Recognition of a Sphingomonas surface-adhesin E family protein by a helical minibinder

The site on this surface-adhesin E family protein from Sphingomonas poses a mixed chemical problem. Its strands expose aromatic and aliphatic side chains, while the loops around them carry carboxylates, so a partner has to cover a nonpolar surface and accommodate a charged rim. Here the partner is a 67-residue minibinder with three helices. All structures and outcomes described are model predictions, and none is an experimental result.

Target sequence, possibly one domain of the protein: MLSYFAAIALSLTNAAAADSDWYYVDADSKGSNITFIDKGSIRTNAGGFTEAAMFSVLAQDEEGVSAYRFIVEFDCPANRSHLMTGEMFDSALKSDGPSDMGVEWEGTDPGTQGETILKFVCSKGASAPDSKSLGAAFPLAKGRAILAERAAKKGS

Starting binder: RRRLRRRLRRLLRAAARRLEELERHRGRRARRVRRRVERALDDGDSDEELLKEAFAAIFYIIIPNPP

Structure prediction before any mutation:
């Protein structure tokens, strides 16, 4: 690899190419899924909306799917969002790649996971000051462990 | 591919069942999303359409989920 070309390629990448930085945000009340946000992916795009990657882990595999990665666009002043891309992962983190889509904008209801997620993204994580970085790796095993722990506590 | 389509249809059916449960708590929006899933199951002609509707339904179940 010529260093000249590598230098040009690196100079064309910008701050949006930061390493992933996963944070726990919320889980559904029935313990069937748990959601993490990649704080390193949060950026304001050319349209003035805030984009973020989220990773949602299922407590149980469904049709070979263990987790989803979604790229979501948030209209922070209007409290609404819509899905831009989706990706399915199996338990070995294998994927058939992302699928781009245009889902309509949806409002965010108070007291929901959607509200918690939107506040985290729109505040760039400030809404959850006690949440800690889980690092760059997709938090599949961590998500499964949290859900299993919660299920054991709840079942008693 | 027939295996992928069957998998996507099973995912959509599972989403429809979860949306039925949500209808008891968030009726109007959950019902609208469920009807879209059922239309895709009835009329979906391509793997791409089924995949799009599966992701949309799953996203709706996660993001606007009640506490």
């Amino acid at each position: 690899m010529l260093s000249y070309f590598a230098a040009i390629a690196l100079s064309l990448t910008n701050a949006a190419a930061a390493d992933s930085d996963w944070y726990y945000v919320d889980a559904d009340s029935k313990g069937s899924n748990i959601t993490f946000i990649d704080k390193g992916s949060i950026r304001t795009n050319a349209g003035g909306f805030t984009e973020a990657a989220m990773f949602s882990v299922l407590a149980q595999d469904e049709e070979g799917v263990s987790a989803y990665r979604f790229i979501v666009e948030f209209d922070c002043p209007a409290n609404r969002s819509h899905l831009m891309t989706g990706e399915m992962f199996d338990s070995a983190l294998k994927s058939d790649g992302p699928s781009d889509m245009g889902v309509e904008w949806e409002g965010t209801d108070p007291g929901t996971q959607g509200e918690t997620i939107l506040k985290f993204v729109c505040s760039k994580g400030a809404s959850a000051p006690d949440s800690k970085s889980l690092g760059a790796a997709f938090p599949l095993a961590k998500g499964r462990a949290i859900l299993a722990e919660r299920a054991a506590k709840k079942g008693s | 591919r027939r295996r992928l389509r069957r998998r996507l249809r099973r995912l959509l059916r599972a989403a429809a069942r979860r949306l039925e449960e949500l209808e008891r708590h968030r009726g109007r929006r959950a019902r609208r999303v469920r009807r879209r899933v059922e239309r895709a199951l009835d009329d979906g002609d391509s793997d791409e359409e089924l995949l799009k509707e599966a992701f949309a339904a799953i996203f709706y179940i996660i993001i606007p989920n009640p506490p």

At the outset, binder helix 3 lies across the target's strands, helix 1 meets the target loop bearing E62 and E63, and helix 2 approaches target D109. Each variant is made from the working design, the best so far, and compared with it.

1. The predicted affinity conferred by F55L+N65S exceeds that of the starting design. Binder F55 spreads over target Y68, F70, G86, E87, M88 and M101; the smaller leucine keeps Y68, G86 and M101, while binder L51 now reaches target M88. In the binder's tail, S65 gives up the backbone hydrogen bond that N65 makes with target Q113. Leucine may let the helix seat more comfortably, although the two edits are not separated. Both enter the working design.

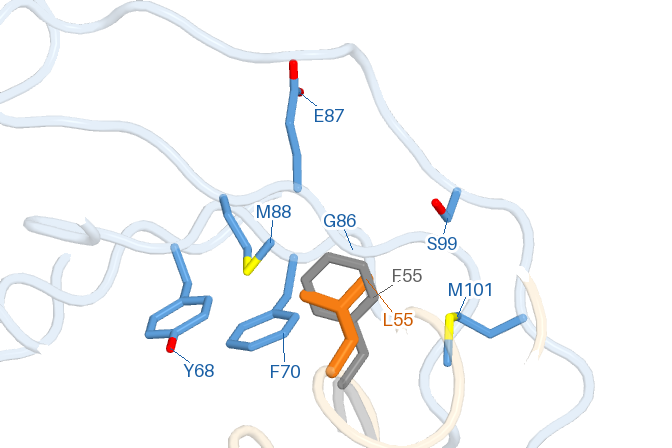
F55L beside target Y68, G86, M88 and M101, with the old side chain in gray, the new one in orange and target residues in blue. Only one of the repeated predictions is pictured each time, with dashes for its possible hydrogen bonds; only those that persist from model to model count as bonds in the text.

2. If R7K+L11F is made, binding is likely to be far poorer. In binder helix 1, K7 still touches target E63 but lacks the arginine's hydrogen bond to its backbone. F11 retains the leucine's contacts with target E62, E63 and M88 and adds V65 and Y68. The wider contact brings no net benefit, perhaps because a rigid ring fits poorly against this loop. Neither edit is kept.

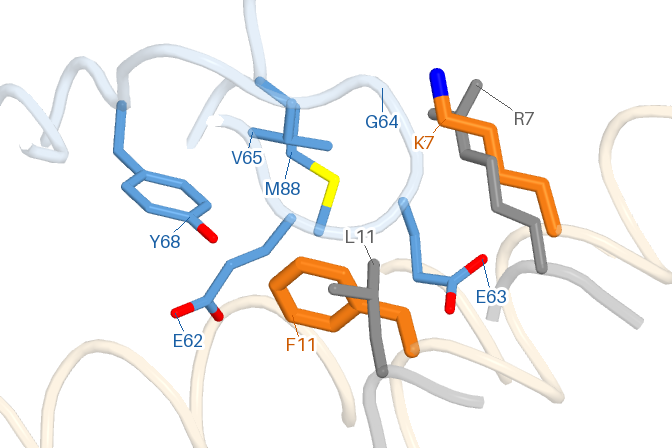
L11F and R7K near target E62, E63, V65, Y68 and M88.

3. Predicted binding deteriorates after F59M+S65T. Binder F59, in helix 3, rests in a nonpolar patch formed by target M54, F70, V72 and L83. Methionine preserves the greasy character but loses M54, suggesting that a flexible chain covers the patch less well than a flat ring. Binder T65, like the serine before it, only grazes the target. The working design stands.

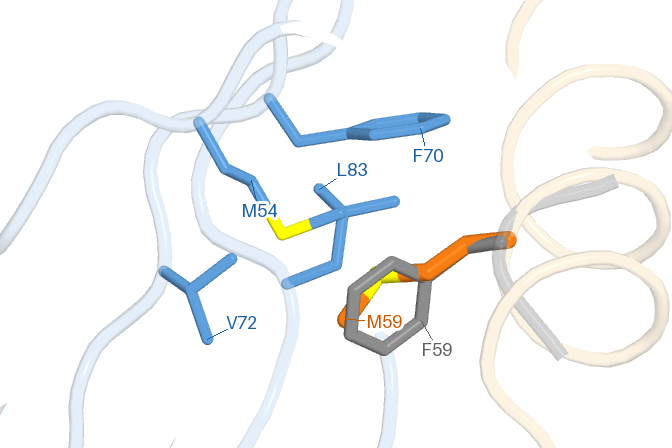
F59M among target M54, F70, V72 and L83.

4. If L11F+K52L is introduced, the computed verdict is severe impairment. The variant cannot be placed reliably on the target, so its contacts are unknown. In the working design, binder L11 lies against target E62, E63 and M88, and binder K52 against target M101. L11F has now appeared in two large predicted losses, which casts suspicion on the ring without clearing the lysine's replacement. Both edits are dropped.

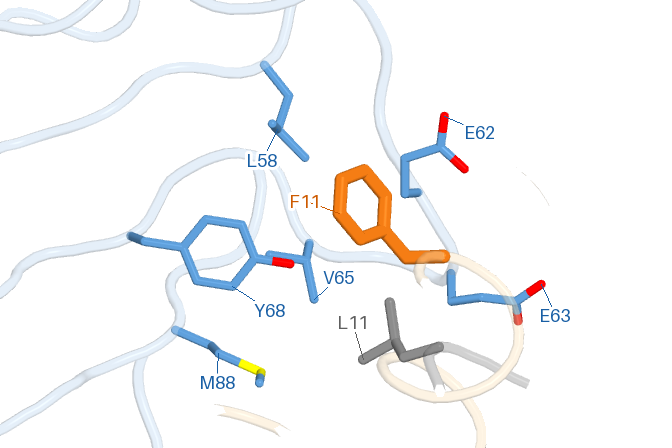
L11F with target E62, E63, V65, Y68 and M88.

5. Judged against the working design, the R10S+R29K variant's modelled hold is neither firmer nor looser. Binder S10 touches target E63 without the arginine's salt bridge. In binder helix 2, K29 keeps the salt bridge to target E106 and loses the one to D109. The lost ion pairs seem to be worth little, as is common where water competes for exposed charges. The variant is not adopted.

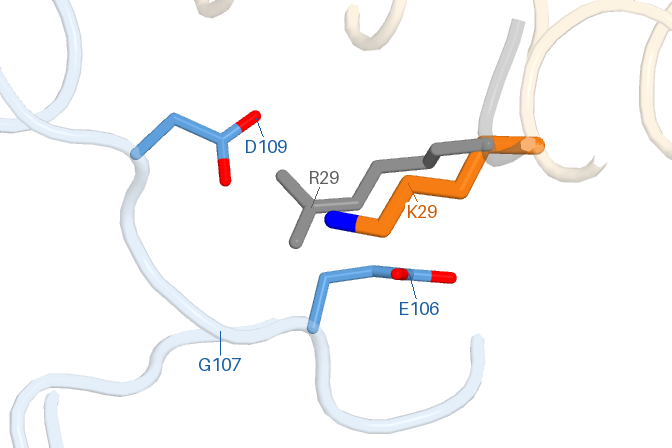
R29K near target E106, G107 and D109.

6. Bearing F59L+I62S, the binder is predicted to bind far less strongly. No dependable arrangement of the complex emerges. Both edits shrink helix 3 side chains: binder F59 covers the patch around target F70, and binder I62 lies against target N33, S56 and Y68. Removing so much nonpolar surface plausibly undermines the center of the interface, and the working design keeps both residues.

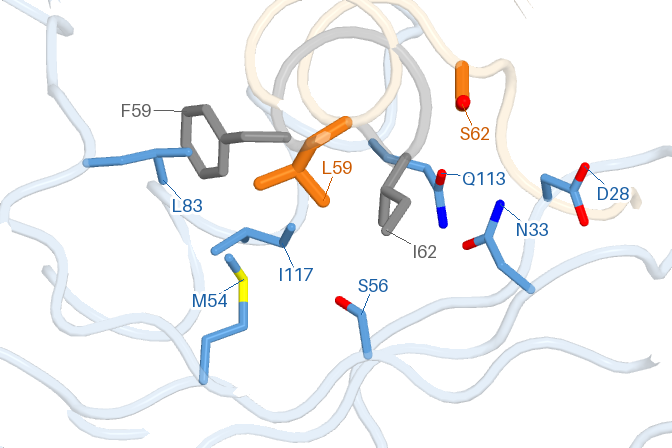
F59L and I62S with target N33, M54, S56, L83 and I117.

7. The affinity expected from E21W+I62Q trails that of the working design by a wide margin. Binder W21 leans on target K30, replacing a salt bridge, and binder Q62 finds no lasting partner. The binder shifts, and its salt bridges from R29 to target D109 and from R32 to target E106 disappear. Along with the serine result, this suggests that position 62 needs nonpolar bulk even though some of its neighbors are polar. The edits are discarded.

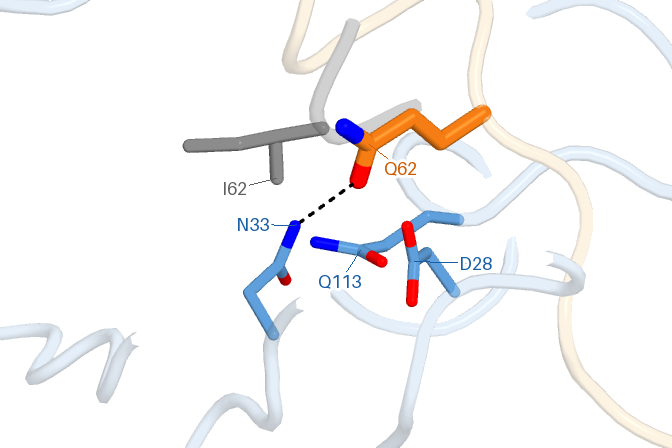
I62Q near target D28, N33 and Q113, with the old binder laid onto the new pose.

8. If R7L+L55Q is made, binding is likely to be much poorer. Binder L7 remains against target E63 but cannot donate a side-chain hydrogen bond to its backbone. Binder Q55 bonds to the backbone of target E87 and touches M88, yet loses Y68. The new bond may not repay the cost of stripping water from an amide in largely nonpolar surroundings. Neither edit goes forward.

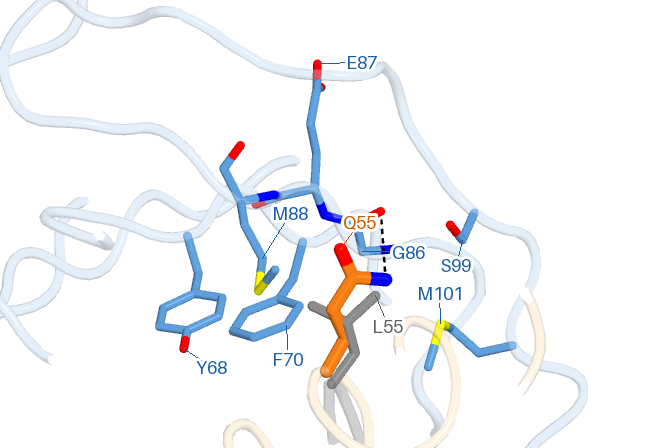
L55Q among target Y68, G86, E87, M88 and M101.

9. Predicted binding remains comparable after R7F+P66E. Binder F7 exchanges the hydrogen bond to target E63 for a broader contact with E63, V65 and M88, while binder L11 loses target E62. In the tail, P66 scarcely meets the target, whereas E66 forms a backbone hydrogen bond with target S29. The arginine's bond thus appears replaceable, at least in this combination. The working design is unchanged.

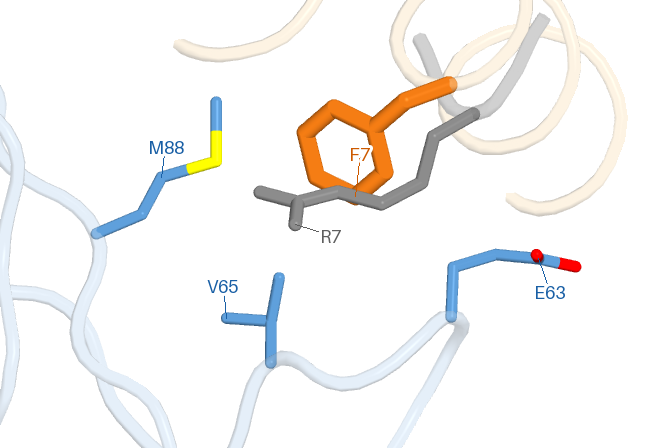
R7F beside target E63, V65 and M88.

10. If L8N+K52Y is introduced, the predicted verdict is heavy impairment. Binder L8 only brushes target M88, and N8 has no stable contact. Binder Y52 extends the lysine's contact with target M101 to S99 and D100, but helix 1 loses several interactions with target E62 and E63. Asparagine, a poor helix former, might unsettle that helix, or the tyrosine might disturb the fit. Both are set aside.

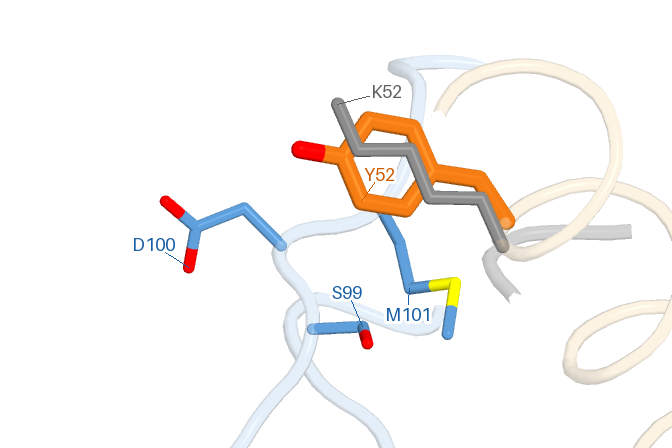
K52Y beside target S99, D100 and M101.

11. Relative to the working design, the L11K+R32Y variant's computed hold is far looser. Its position on the target is too uncertain for contacts to be read. The edits remove binder R32's salt bridge with target E106 and put a charge in place of binder L11. A lysine might seem suited to target E62 and E63, but the leucine also touches M88, and nonpolar contact may matter more here. The edits are not retained.

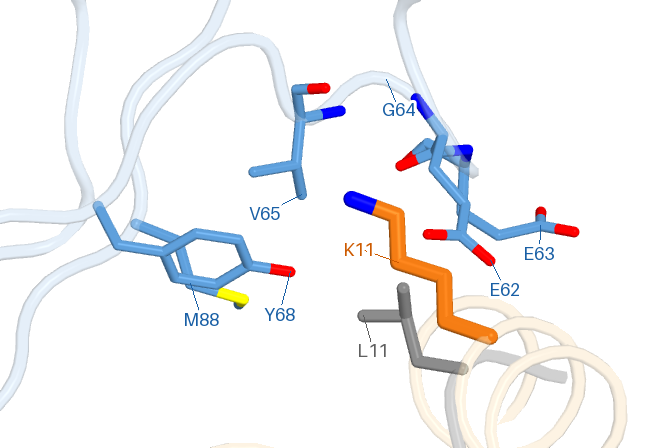
L11K near target E62, E63, Y68 and M88, with the variant laid onto the earlier design's pose.

12. With E21N+L55F, the binder is expected to bind less strongly. Binder N21 loses the salt bridge to target K30. The restored F55 regains target F70, E87 and M88, while binder L51 loses M88, reversing the exchange seen in the first variant. Both comparisons favor leucine over the larger ring, though each includes a second edit. The working design keeps E21 and L55.

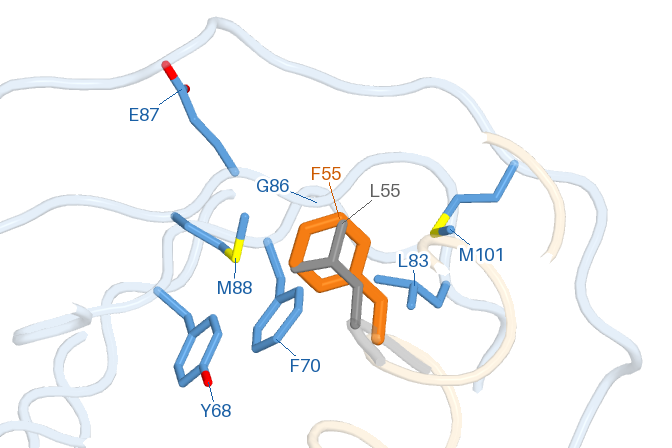
L55F among target Y68, F70, G86, E87, M88 and M101.

13. The predicted affinity conferred by R17E+R36A roughly equals that of the working design. Binder positions 17, in helix 1, and 36, in helix 2, make no persistent target contact before or after. The binder becomes appreciably less positive, so its overall charge appears to matter little over this range. The edits are not carried forward.

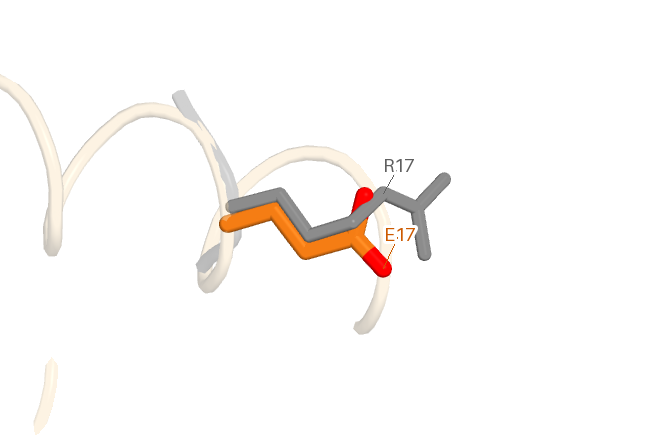
R17E, with no target residue close enough to be drawn.

14. If R29Y+R32L is made, binding is likely to be poorer. Binder Y29 lies against target E106 and G107 and hydrogen-bonds to the G107 backbone, while binder L32 has no regular partner. The salt bridges of both arginines to this acidic loop are gone. Since the variant with lysine at 29 holds its ground, some positive charge here seems useful. Both arginines stay.

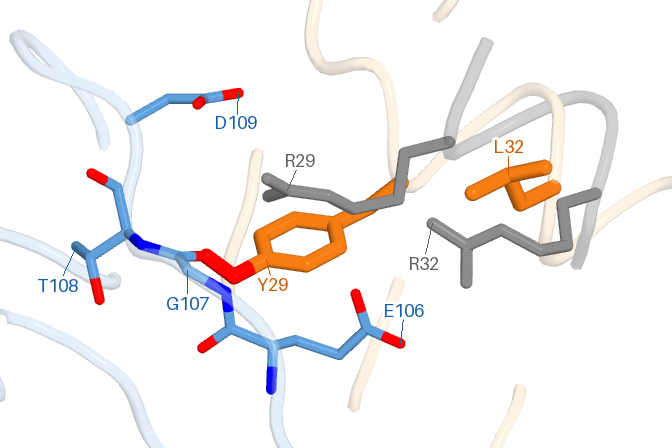
R29Y and R32L near target E106, G107 and D109.

15. Modelled binding stays comparable after A56F+F59W. Binder W59 preserves the contacts with target M54, F70, V72 and L83 and reaches S81 and E106. Binder position 56 remains marginal to the interface even as phenylalanine. The patch apparently accepts a larger aromatic ring, but the pair offers no clear gain and is not adopted.

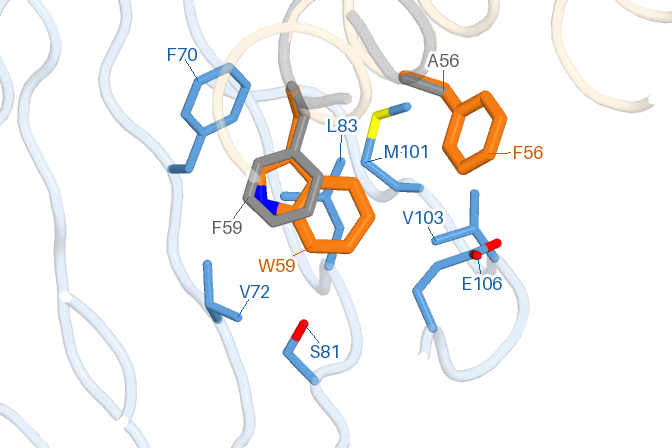
F59W and A56F with target F70, V72, S81, L83 and E106.

16. If K52Y+S65H is introduced, the computed verdict is a large impairment. Binder Y52 touches target G86, S99 and M101, and binder H65 hydrogen-bonds to target D26 and the G111 backbone. However, the binder moves, separating its L55 from target G86 and breaking its bonds from R7 to target E63 and R32 to target E106. Every replacement of K52 accompanies a large predicted loss, always with another edit, so the lysine may help set the helix in place. It is retained, as is S65.

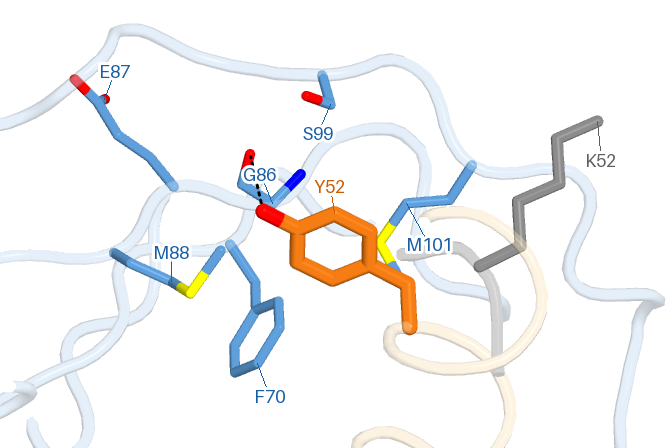
K52Y near target G86, S99 and M101, with the old binder laid onto the new pose.

17. Against the working design, the R29I+L55H variant's predicted hold is looser. Binder I29 touches target E106 but cannot form the arginine's salt bridges. Binder H55 keeps the leucine's partners and adds hydrogen bonds to the backbones of target E87 and M88. As with glutamine, extra polar bonds at 55 do not yield a better variant, although the lost charge at 29 may share responsibility. Neither edit is kept.

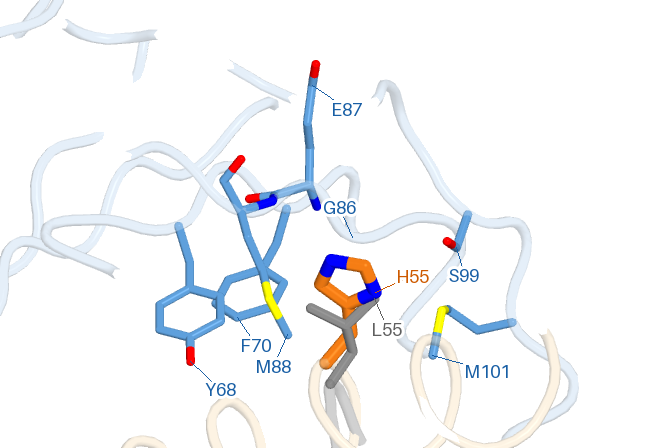
L55H among target Y68, G86, E87, M88 and M101.

18. Bearing R18E+P66E, the binder is predicted to bind far more strongly. In binder helix 1, E18 loses the arginine's salt bridge to target E62, and in the tail E66 only skims target D109 and T112. Binder R29 also loses its bridge to target D109. Meanwhile binder I63 gains target T35, and binder P64 forms a backbone hydrogen bond with target G114. Replacing the rigid P66 may let the tail settle, but P66E gives no net gain alongside R7F, and the contacts do not explain an improvement this large. Both edits enter the working design.

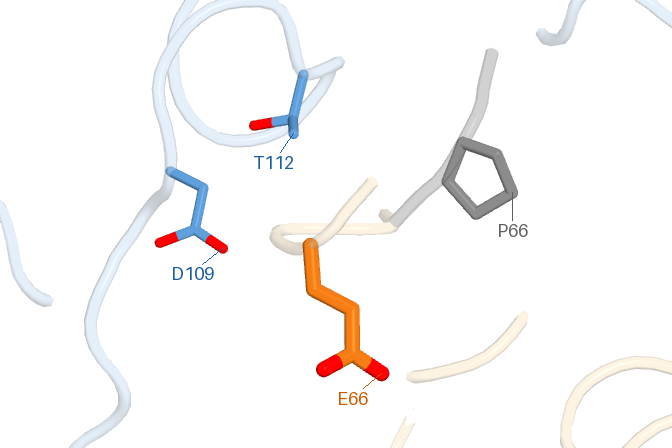
P66E near target D109 and T112, with the old binder laid onto the new pose.

The best design overall carries R18E+F55L+N65S+P66E. Its interface is modelled with confidence, and its predicted binding is far better than that of the start.

Final binder: RRRLRRRLRRLLRAAARELEELERHRGRRARRVRRRVERALDDGDSDEELLKEALAAIFYIIIPSEP

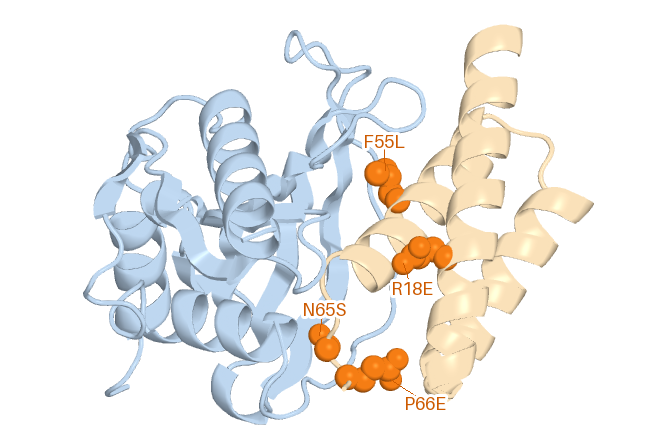
The whole final complex, with the target in pale blue, the binder in pale orange and side chains that differ from the start as orange spheres.

The predictions favor a nonpolar face on binder helix 3, though paired edits make each positional preference an inference. Position 59 suits an aromatic ring over target M54, F70, V72 and L83. Position 55 suits leucine against target Y68, G86 and M101, and position 62 suits isoleucine against target N33, S56 and Y68. Binder L51, I58 and I63 extend this surface, and the tail adds backbone bonds to target G114 and D109.

At the rim, the predictions favor keeping binder L11 against target E62 and E63, binder K52 beside target M101, and positive charge on helix 2 facing target E106. Glutamates at binder 18 and 66 are favored as a pair, and the salt bridges to target E62, E63 and D109 appear dispensable. The changes to avoid are polar residues at binder 55 or 62, nonaromatic ones at 59, a ring or a positive charge at 11, and leucine or tyrosine at 52. On this target, added contacts alone are a poor guide to predicted binding.